An arginine on a strand of the target, an NlpC/P60 domain-containing protein from Synergistaceae, sat where helices 2 and 5 of an 87-residue minibinder both reached the surface.

Target sequence: MMNDKINRLIGLPWGFGPGQTDCLRLSIAAQETYGRAIPLVWDYTPENYEARTRDIRRELEKIAHKIEAPEPGAVILFDFSPFYHLGTFINGNHFLHIPRGGTSRLTRWSVPYRKITIGIYKISEVPLW

Starting binder sequence: MAMTVEEFKAKAGKAPTKEDILRVVQEFVSENAAEGRNVAQDDDLADELFEYLKTRPELKDLIDEADEEKYDDSADIIFFEADRTLI

Computed backbone of the complex, before any changes:
Amino acid sequence: MMNDKINRLIGLPWGFGPGQTDCLRLSIAAQETYGRAIPLVWDYTPENYEARTRDIRRELEKIAHKIEAPEPGAVILFDFSPFYHLGTFINGNHFLHIPRGGTSRLTRWSVPYRKITIGIYKISEVPLW
Amino acid sequence: MAMTVEEFKAKAGKAPTKEDILRVVQEFVSENAAEGRNVAQDDDLADELFEYLKTRPELKDLIDEADEEKYDDSADIIFFEADRTLI
Repeated sequence: MMNDKINRLIGLPWGFGPGQTDCLRLSIAAQETYGRAIPLVWDYTPENYEARTRDIRRELEKIAHKIEAPEPGAVILFDFSPFYHLGTFINGNHFLHIPRGGTSRLTRWSVPYRKITIGIYKISEVPLW
Repeated sequence: MAMTVEEFKAKAGKAPTKEDILRVVQEFVSENAAEGRNVAQDDDLADELFEYLKTRPELKDLIDEADEEKYDDSADIIFFEADRTLI
């Protein structure tokens, strides 16, 4: 069901160092498996993380458009107070994400996640060069 | 290295509050994810955890909420709230 490249994105630890990721970098990597790029305008650092997680919604809305239903590769945005949070649908029911301090995983788009969903987005296709 | 269900029950049994129980759930989920196992996609594993967790009075308000909201799977509120402990 899930493509092999997505499997390599499961089980990654959260953090700022090598071999670690966050919800934004994970989303960028997931989009690459679907042939899309998110134009990276910043990297998270320990110093800027809180400020940048509050910027995620504004920046996503510049490069993507809302869609009505999940599809493979769609980005989902949550109000995971106090921060915005990103995931990537792998099918109509599950999304890939990594909570701060946790490990990347697939999660069912269950009722409580639906309640905090701000929107589902499709990233504009941009050639990687 | 992933915590077993028996180790989970032992550790969660010592947890005195809802938040502490949820942190043990998050640890279990994260350790299984690190081994490539997604607990939410393993119905037998998720059911085994939930059968224990619903015996905990500390979680009653969450389980009641899932019932009132007509969740297809009441365990989902537990996994959601566990993810929130990391934020």

That arginine, Arg105, formed hydrogen bonds with the binder's Gln26 and Ser30 and a salt bridge with its Asp83. The target also offered positive charge at Arg108 and Lys115, and a largely nonpolar patch made of Phe80, Pro112, Tyr113 and Ile116.

All structures and binding changes described here were computed from predicted interfaces, and none was measured. Each variant was compared with the reference, meaning the best design up to that point.

## Variant 1: N38G

N38G left the design about equally good as a binder in the prediction. Asn38, in a binder loop, had rested against the target's Leu106 and hydrogen-bonded to its backbone, whereas glycine made no lasting contact. Those interactions apparently added little net benefit, perhaps because an amide can bond to water instead. The starting design remained the reference.

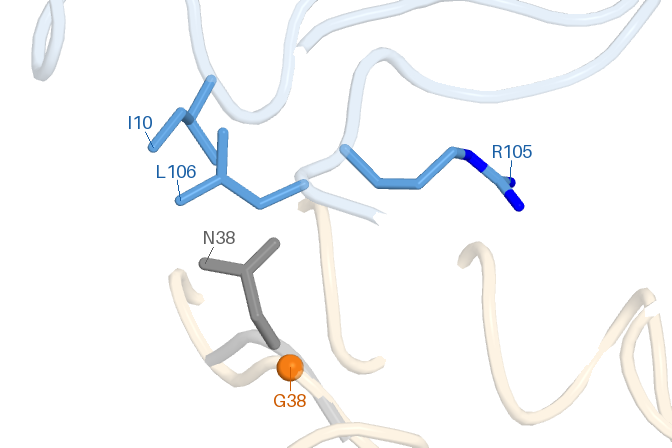
N38G near target Ile10, Arg105 and Leu106, with the old residue in gray, the new one in orange and the target's residues in blue. Here and below, any dashes link polar atoms that lie close in one sampled model; the text goes by what most predictions agree on, which may be fewer bonds.

## Variant 2: F80W

The predicted effect of F80W was affinity-reducing. The binder's Phe80, on helix 5, lay against the target's own Phe80 and its Pro112, Tyr113 and Ile116. Tryptophan touched the same residues, so the contacts did not explain the loss, though its larger ring may have fitted the patch less comfortably. Phenylalanine was kept.

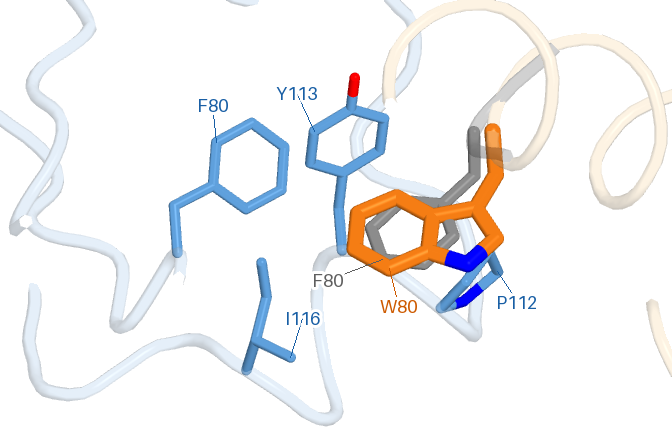
The binder's F80W substitution beside target Phe80, Pro112, Tyr113 and Ile116.

## Variant 3: Q26W

Once Q26W was in the sequence, computed affinity was lower. Gln26 on binder helix 2 had hydrogen-bonded to target Arg105, while tryptophan lay against target Gly101 and Gly102. Elsewhere, binder Leu86 left target Pro99, and binder Asp72 gained a salt bridge to target Arg114. The bulky ring may have shifted the binder in return for only shallow contact with a glycine loop, and it was not retained.

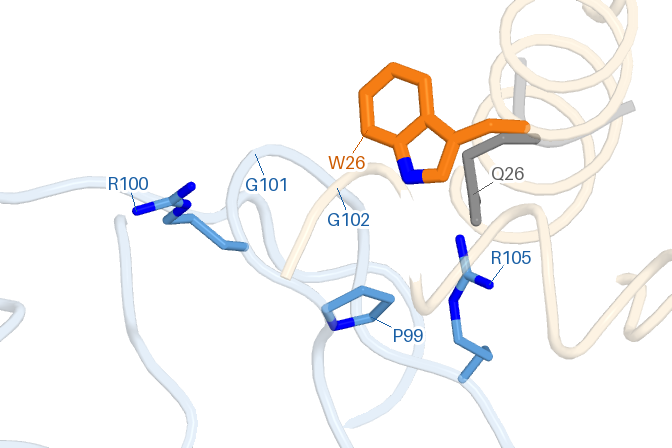
Q26W with target Pro99, Arg100, Gly101, Gly102 and Arg105.

## Variant 4: Q26T and D73H

When Q26T and D73H were applied together, predicted binding stayed roughly flat. The binder's Thr26 lost the hydrogen bond to target Arg105, and its loop residue His73 only grazed target Arg108, where aspartate had made a salt bridge. New salt bridges, from binder Asp43 to target Arg108 and binder Asp72 to target Arg114, may have compensated. Neither substitution was carried forward.

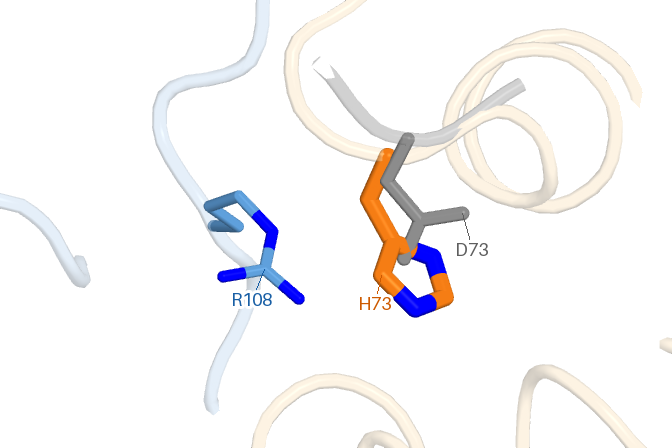
D73H next to target Arg108.

## Variant 5: D83K

Modelled in complex with the target, the D83K variant appeared to be a far weaker binder. Asp83 on binder helix 5 had paired with the target's Arg105, hydrogen-bonded to its Tyr113 and touched its Phe80. The lysine variant could not be placed reliably, so its contacts were unknown, but a positive charge facing an arginine would plausibly turn attraction into repulsion. Aspartate stayed.

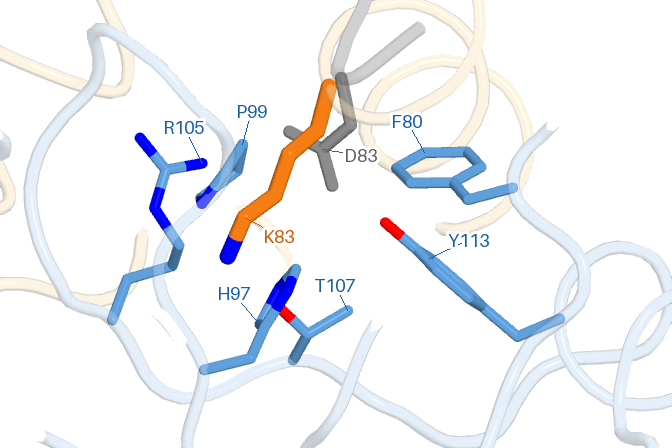
D83K laid onto the earlier design's pose, with target residues including Phe80, Arg105 and Tyr113.

## Variant 6: D83P

D83P left the binder much weaker in the prediction, and again no trustworthy arrangement of the complex emerged. Proline lacks the carboxylate that had engaged target Arg105 and Tyr113. It also has no backbone amide hydrogen and tends to disrupt helices, so either effect could have contributed. The reference was unchanged.

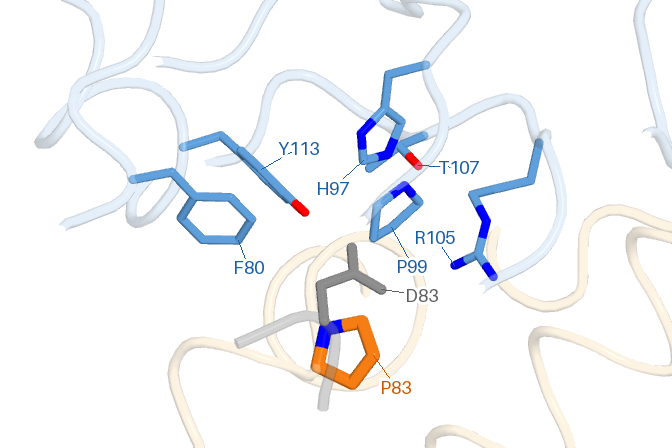
D83P superimposed on the earlier design's pose, near target Phe80, Arg105 and Tyr113.

## Variant 7: E65R and D76A

The combination of E65R and D76A was computed to be about affinity-neutral. Position 65, on binder helix 4, had no stable target contact with either side chain. On helix 5, Asp76 had formed a salt bridge with the target's Arg108 and touched its Ser110, while alanine met its Pro112 instead. Fresh contacts from binder Val29 and Ala33 to target Arg105, and from binder Asn38 to target Ile10, may have offset the loss. The pair was set aside.

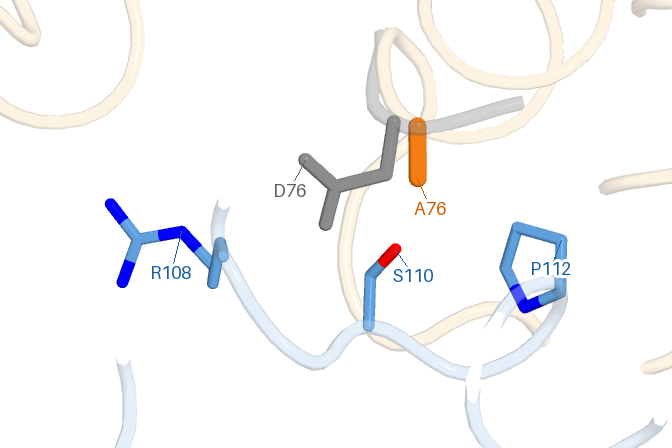
D76A with target Arg108, Ser110 and Pro112.

## Variant 8: I87E

With I87E in the sequence, predicted affinity was much higher. Ile87, the binder's last residue, had leaned on target Phe80, but glutamate held no steady contact. The rest of the interface adjusted: binder Val29 and Ala33 settled against target Arg105, and binder Asp76 reached target Pro112. Meanwhile the binder's Gln26 lost its hydrogen bond to target Arg105, and its Asn38 and Phe80 stopped packing against target Leu106 and Phe80, respectively.

No direct interaction of the glutamate explained the gain, which may have come from this resettling or from extra negative charge near a positive site. I87E was carried forward as the new reference.

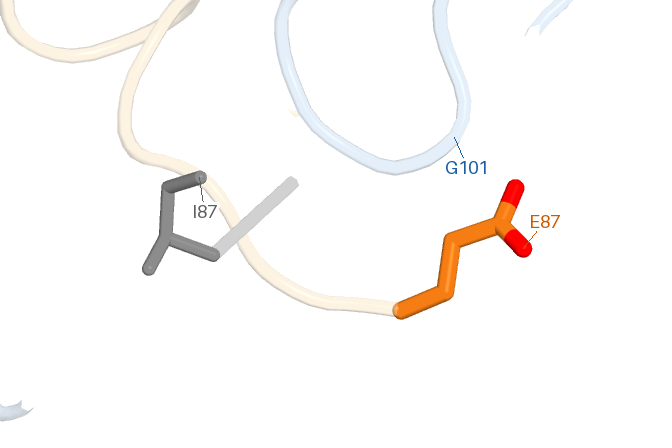
I87E near target Gly101, with the old binder laid onto the new pose.

## Variant 9: D83E

When D83E was applied to this reference, modelled binding fell sharply. Like the binder's Asp83, glutamate paired with the target's Arg105, hydrogen-bonded to its Tyr113 and touched its Pro99. It added a hydrogen bond to target His97 but no longer packed against Tyr113. Among other gains and losses, binder Val29 left target Arg105 and binder Ser30 lost a backbone hydrogen bond to target Thr103. Since the charge was preserved, the likely lesson was that length mattered too. Aspartate was retained.

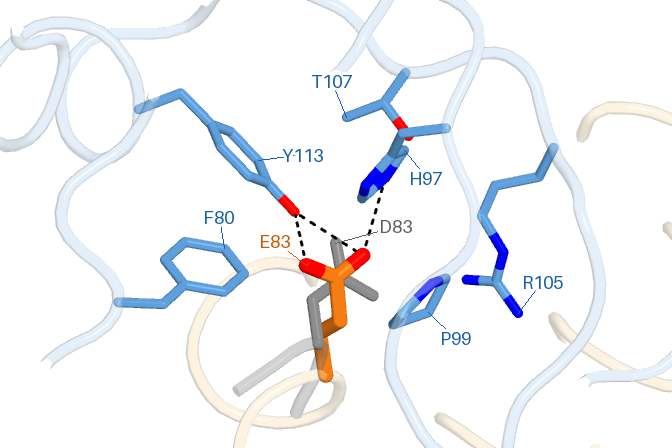
D83E among target residues including His97, Pro99, Arg105 and Tyr113.

## Variant 10: E69L

In the modelled complex, the E69L variant seemed a weaker binder. Glu69 on binder helix 4 had formed a salt bridge with target Lys115, and leucine found no consistent partner. New packing of binder Ser30 on target Thr103 and binder Ile77 on target Pro112 apparently did not repay the lost charge pair, and the substitution was dropped.

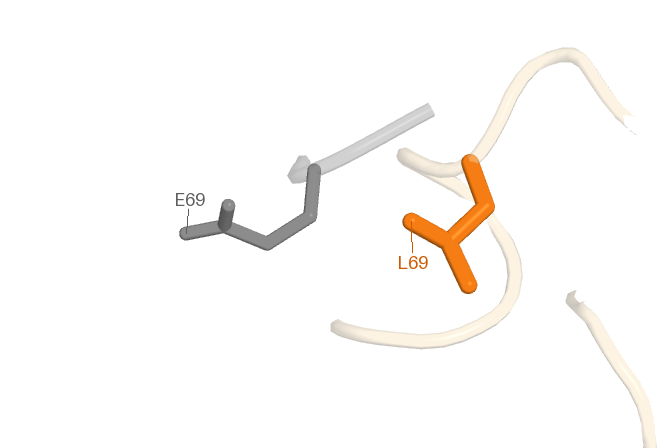
E69L with the old binder laid onto the new pose and no target residue close enough to be drawn.

## Variant 11: F80Y

F80Y left the binder's predicted strength about where it was. Tyrosine covered target Pro112, Tyr113 and Ile116, just as the binder's Phe80 did in the reference, while some contacts came and went elsewhere. Together with F80W, this suggested that the patch suited a single six-membered ring, with or without a hydroxyl, better than a fused one. The reference kept phenylalanine.

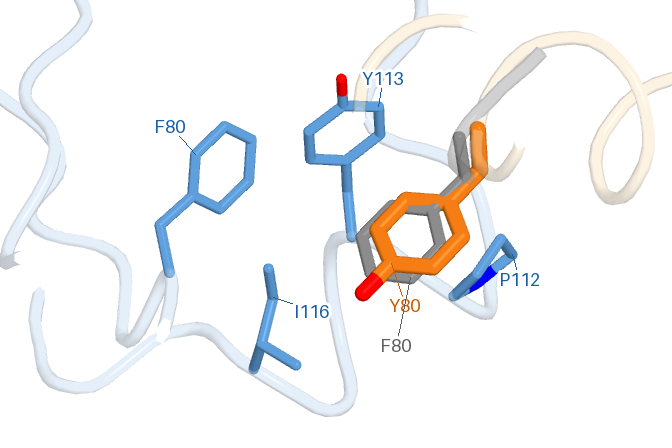
The binder's F80Y substitution beside target Phe80, Pro112, Tyr113 and Ile116.

## Variant 12: T85Q

T85Q came out as affinity-reducing in the computation. Neither threonine nor glutamine at this position of binder helix 5 stayed in touch with the target. Binder Asp76 lost contact with target Pro112, while binder Gln26 regained its bond to target Arg105 and binder Asn38 and Gln41 packed against target Leu106. These indirect changes gave no clear explanation, and the variant was not kept.

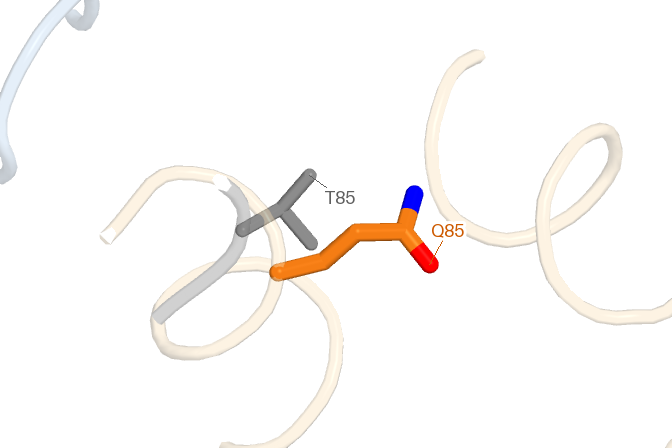
T85Q, with no target residue near enough to be shown.

## Variant 13: D73R and E87F

Once D73R and E87F were both in place, expected affinity was higher. Where the binder's Glu87 had been unengaged, Phe87 nestled against target Phe80, His85 and Pro99, whose rings suit an aromatic partner. Binder Arg73 lay against target Arg108, replacing a salt bridge with neighbouring like charges, but binder Asp72 took over the pairing with that target arginine.

The aromatic packing was a plausible source of the gain, although neither substitution was tested alone and other contacts shifted too. Both entered the new reference.

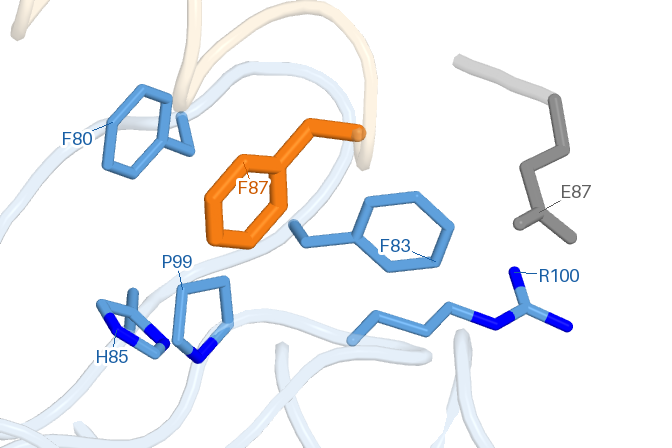
E87F with target Phe80, Phe83, His85, Pro99 and Arg100, the old binder laid onto the new pose.

## Variant 14: D76L

When D76L was introduced, predicted binding dropped steeply. The binder's Asp76 had touched target Ser110 and formed a salt bridge with target Arg108, and the leucine variant gave no dependable pose. Alanine had been tolerated here alongside E65R, so loss of charge alone was an incomplete explanation. Leucine may have been too bulky, or the acid may have mattered more once binder position 73 was positive. Asp76 stayed.

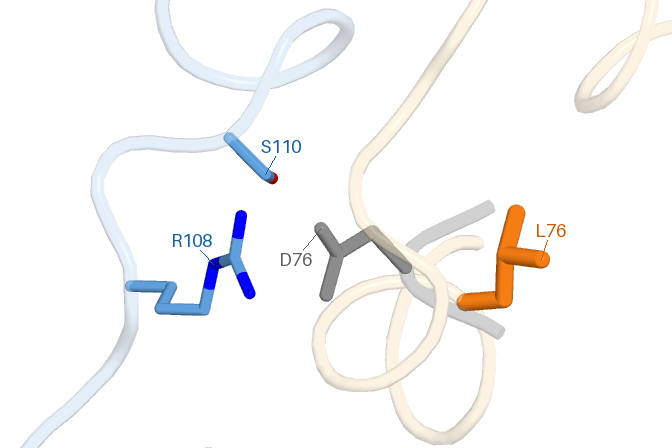
D76L laid onto the earlier design's pose, beside target Arg108 and Ser110.

## Variant 15: A34N

Modelled with the target, the A34N variant looked like a far weaker binder. Ala34 on binder helix 2 only brushed target Gly11 and Thr103, and asparagine did the same, so the contacts did not account for the loss. Asparagine favors helices less than alanine does and might have unsettled this one. Alanine was retained.

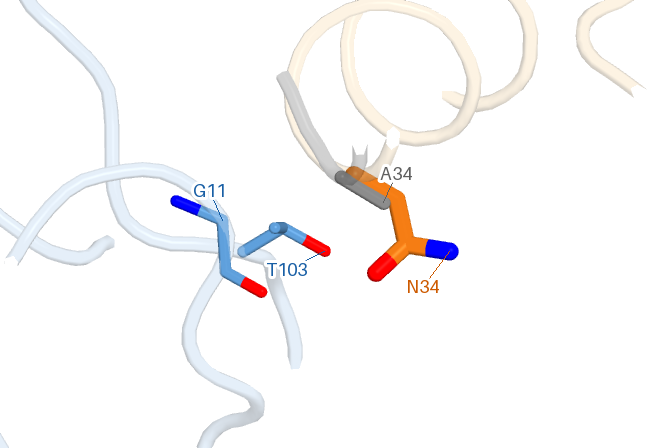
A34N near target Gly11 and Thr103.

## Variant 16: Q41V

Q41V made the design a stronger binder in the prediction. In the reference, the binder's loop residue Gln41 packed only against target His94. Valine kept that contact and also met target Leu106, Thr107 and Arg108. A compact nonpolar side chain probably fitted this strand surface better than a flexible polar one. Q41V was added to the reference.

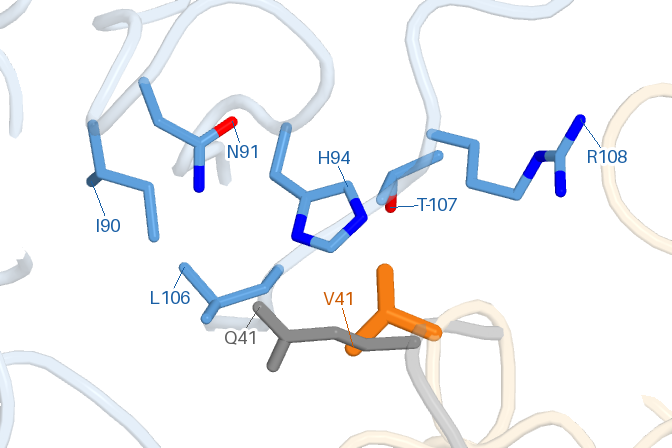
Q41V with target residues including His94, Leu106, Thr107 and Arg108.

## Variant 17: D76I and F87V

Together, D76I and F87V were predicted to be strongly affinity-reducing. Binder Ile76 touched target Ser110 and Pro112 but could not keep the salt bridge to target Arg108. That arginine also lost the binder's Asp72 and Arg73, pairing with its Asp43 instead. Binder Val87 reached only target Gly101, giving up the ring-lined surface that phenylalanine had covered. Either substitution could have driven the loss, and neither was kept.

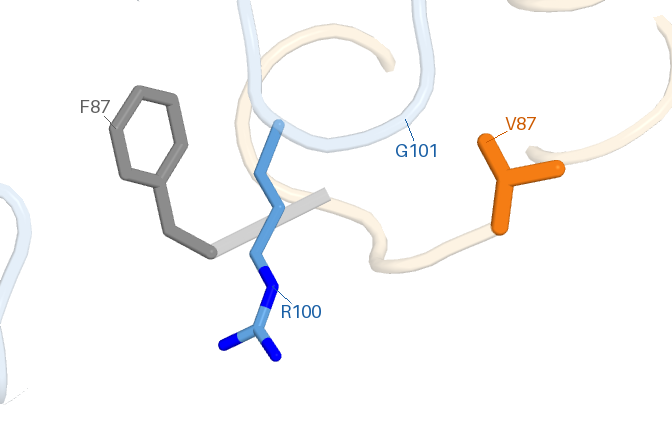
F87V near target Arg100 and Gly101, with the old binder laid onto the new pose.

## The resulting design and what the target favored

The best design was variant 16, which differed from the start by Q41V, D73R and I87F and was predicted to bind far more strongly, with a confidently modelled interface.

Final binder sequence: MAMTVEEFKAKAGKAPTKEDILRVVQEFVSENAAEGRNVAVDDDLADELFEYLKTRPELKDLIDEADEEKYDRSADIIFFEADRTLF

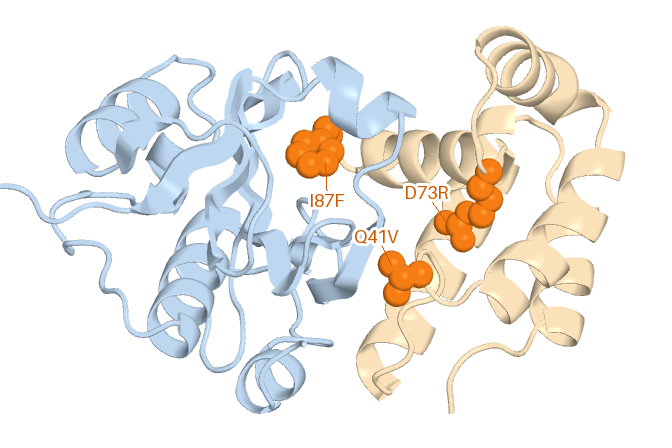
The whole final complex, with the target in pale blue, the binder in pale orange and side chains that differ from the start as orange spheres.

The predictions favored well-placed acids opposite the target's positive residues. The clearest case was binder Asp83, facing target Arg105 and Tyr113, where even glutamate was far worse. They also favored binder Glu69 opposite target Lys115 and, in the later designs, binder Asp76 opposite target Arg108, which binder Asp72 engaged as well.

Around these charges, the predictions favored nonpolar side chains sized to their patches: valine at binder position 41 against the target's strands, and phenylalanine or tyrosine at binder position 80 against target Pro112, Tyr113 and Ile116. At binder position 87, glutamate did much better than isoleucine, and phenylalanine, accompanied by Arg73, did better still while covering target Phe80, His85 and Pro99.

On the binder, the modelled results argued against tryptophan at 26 or 80, leucine at 69, leucine and possibly isoleucine at 76, and every tested replacement of Asp83. They also favored keeping its Ala34 and Thr85, where substitutions cost predicted affinity despite little or no contact with the target.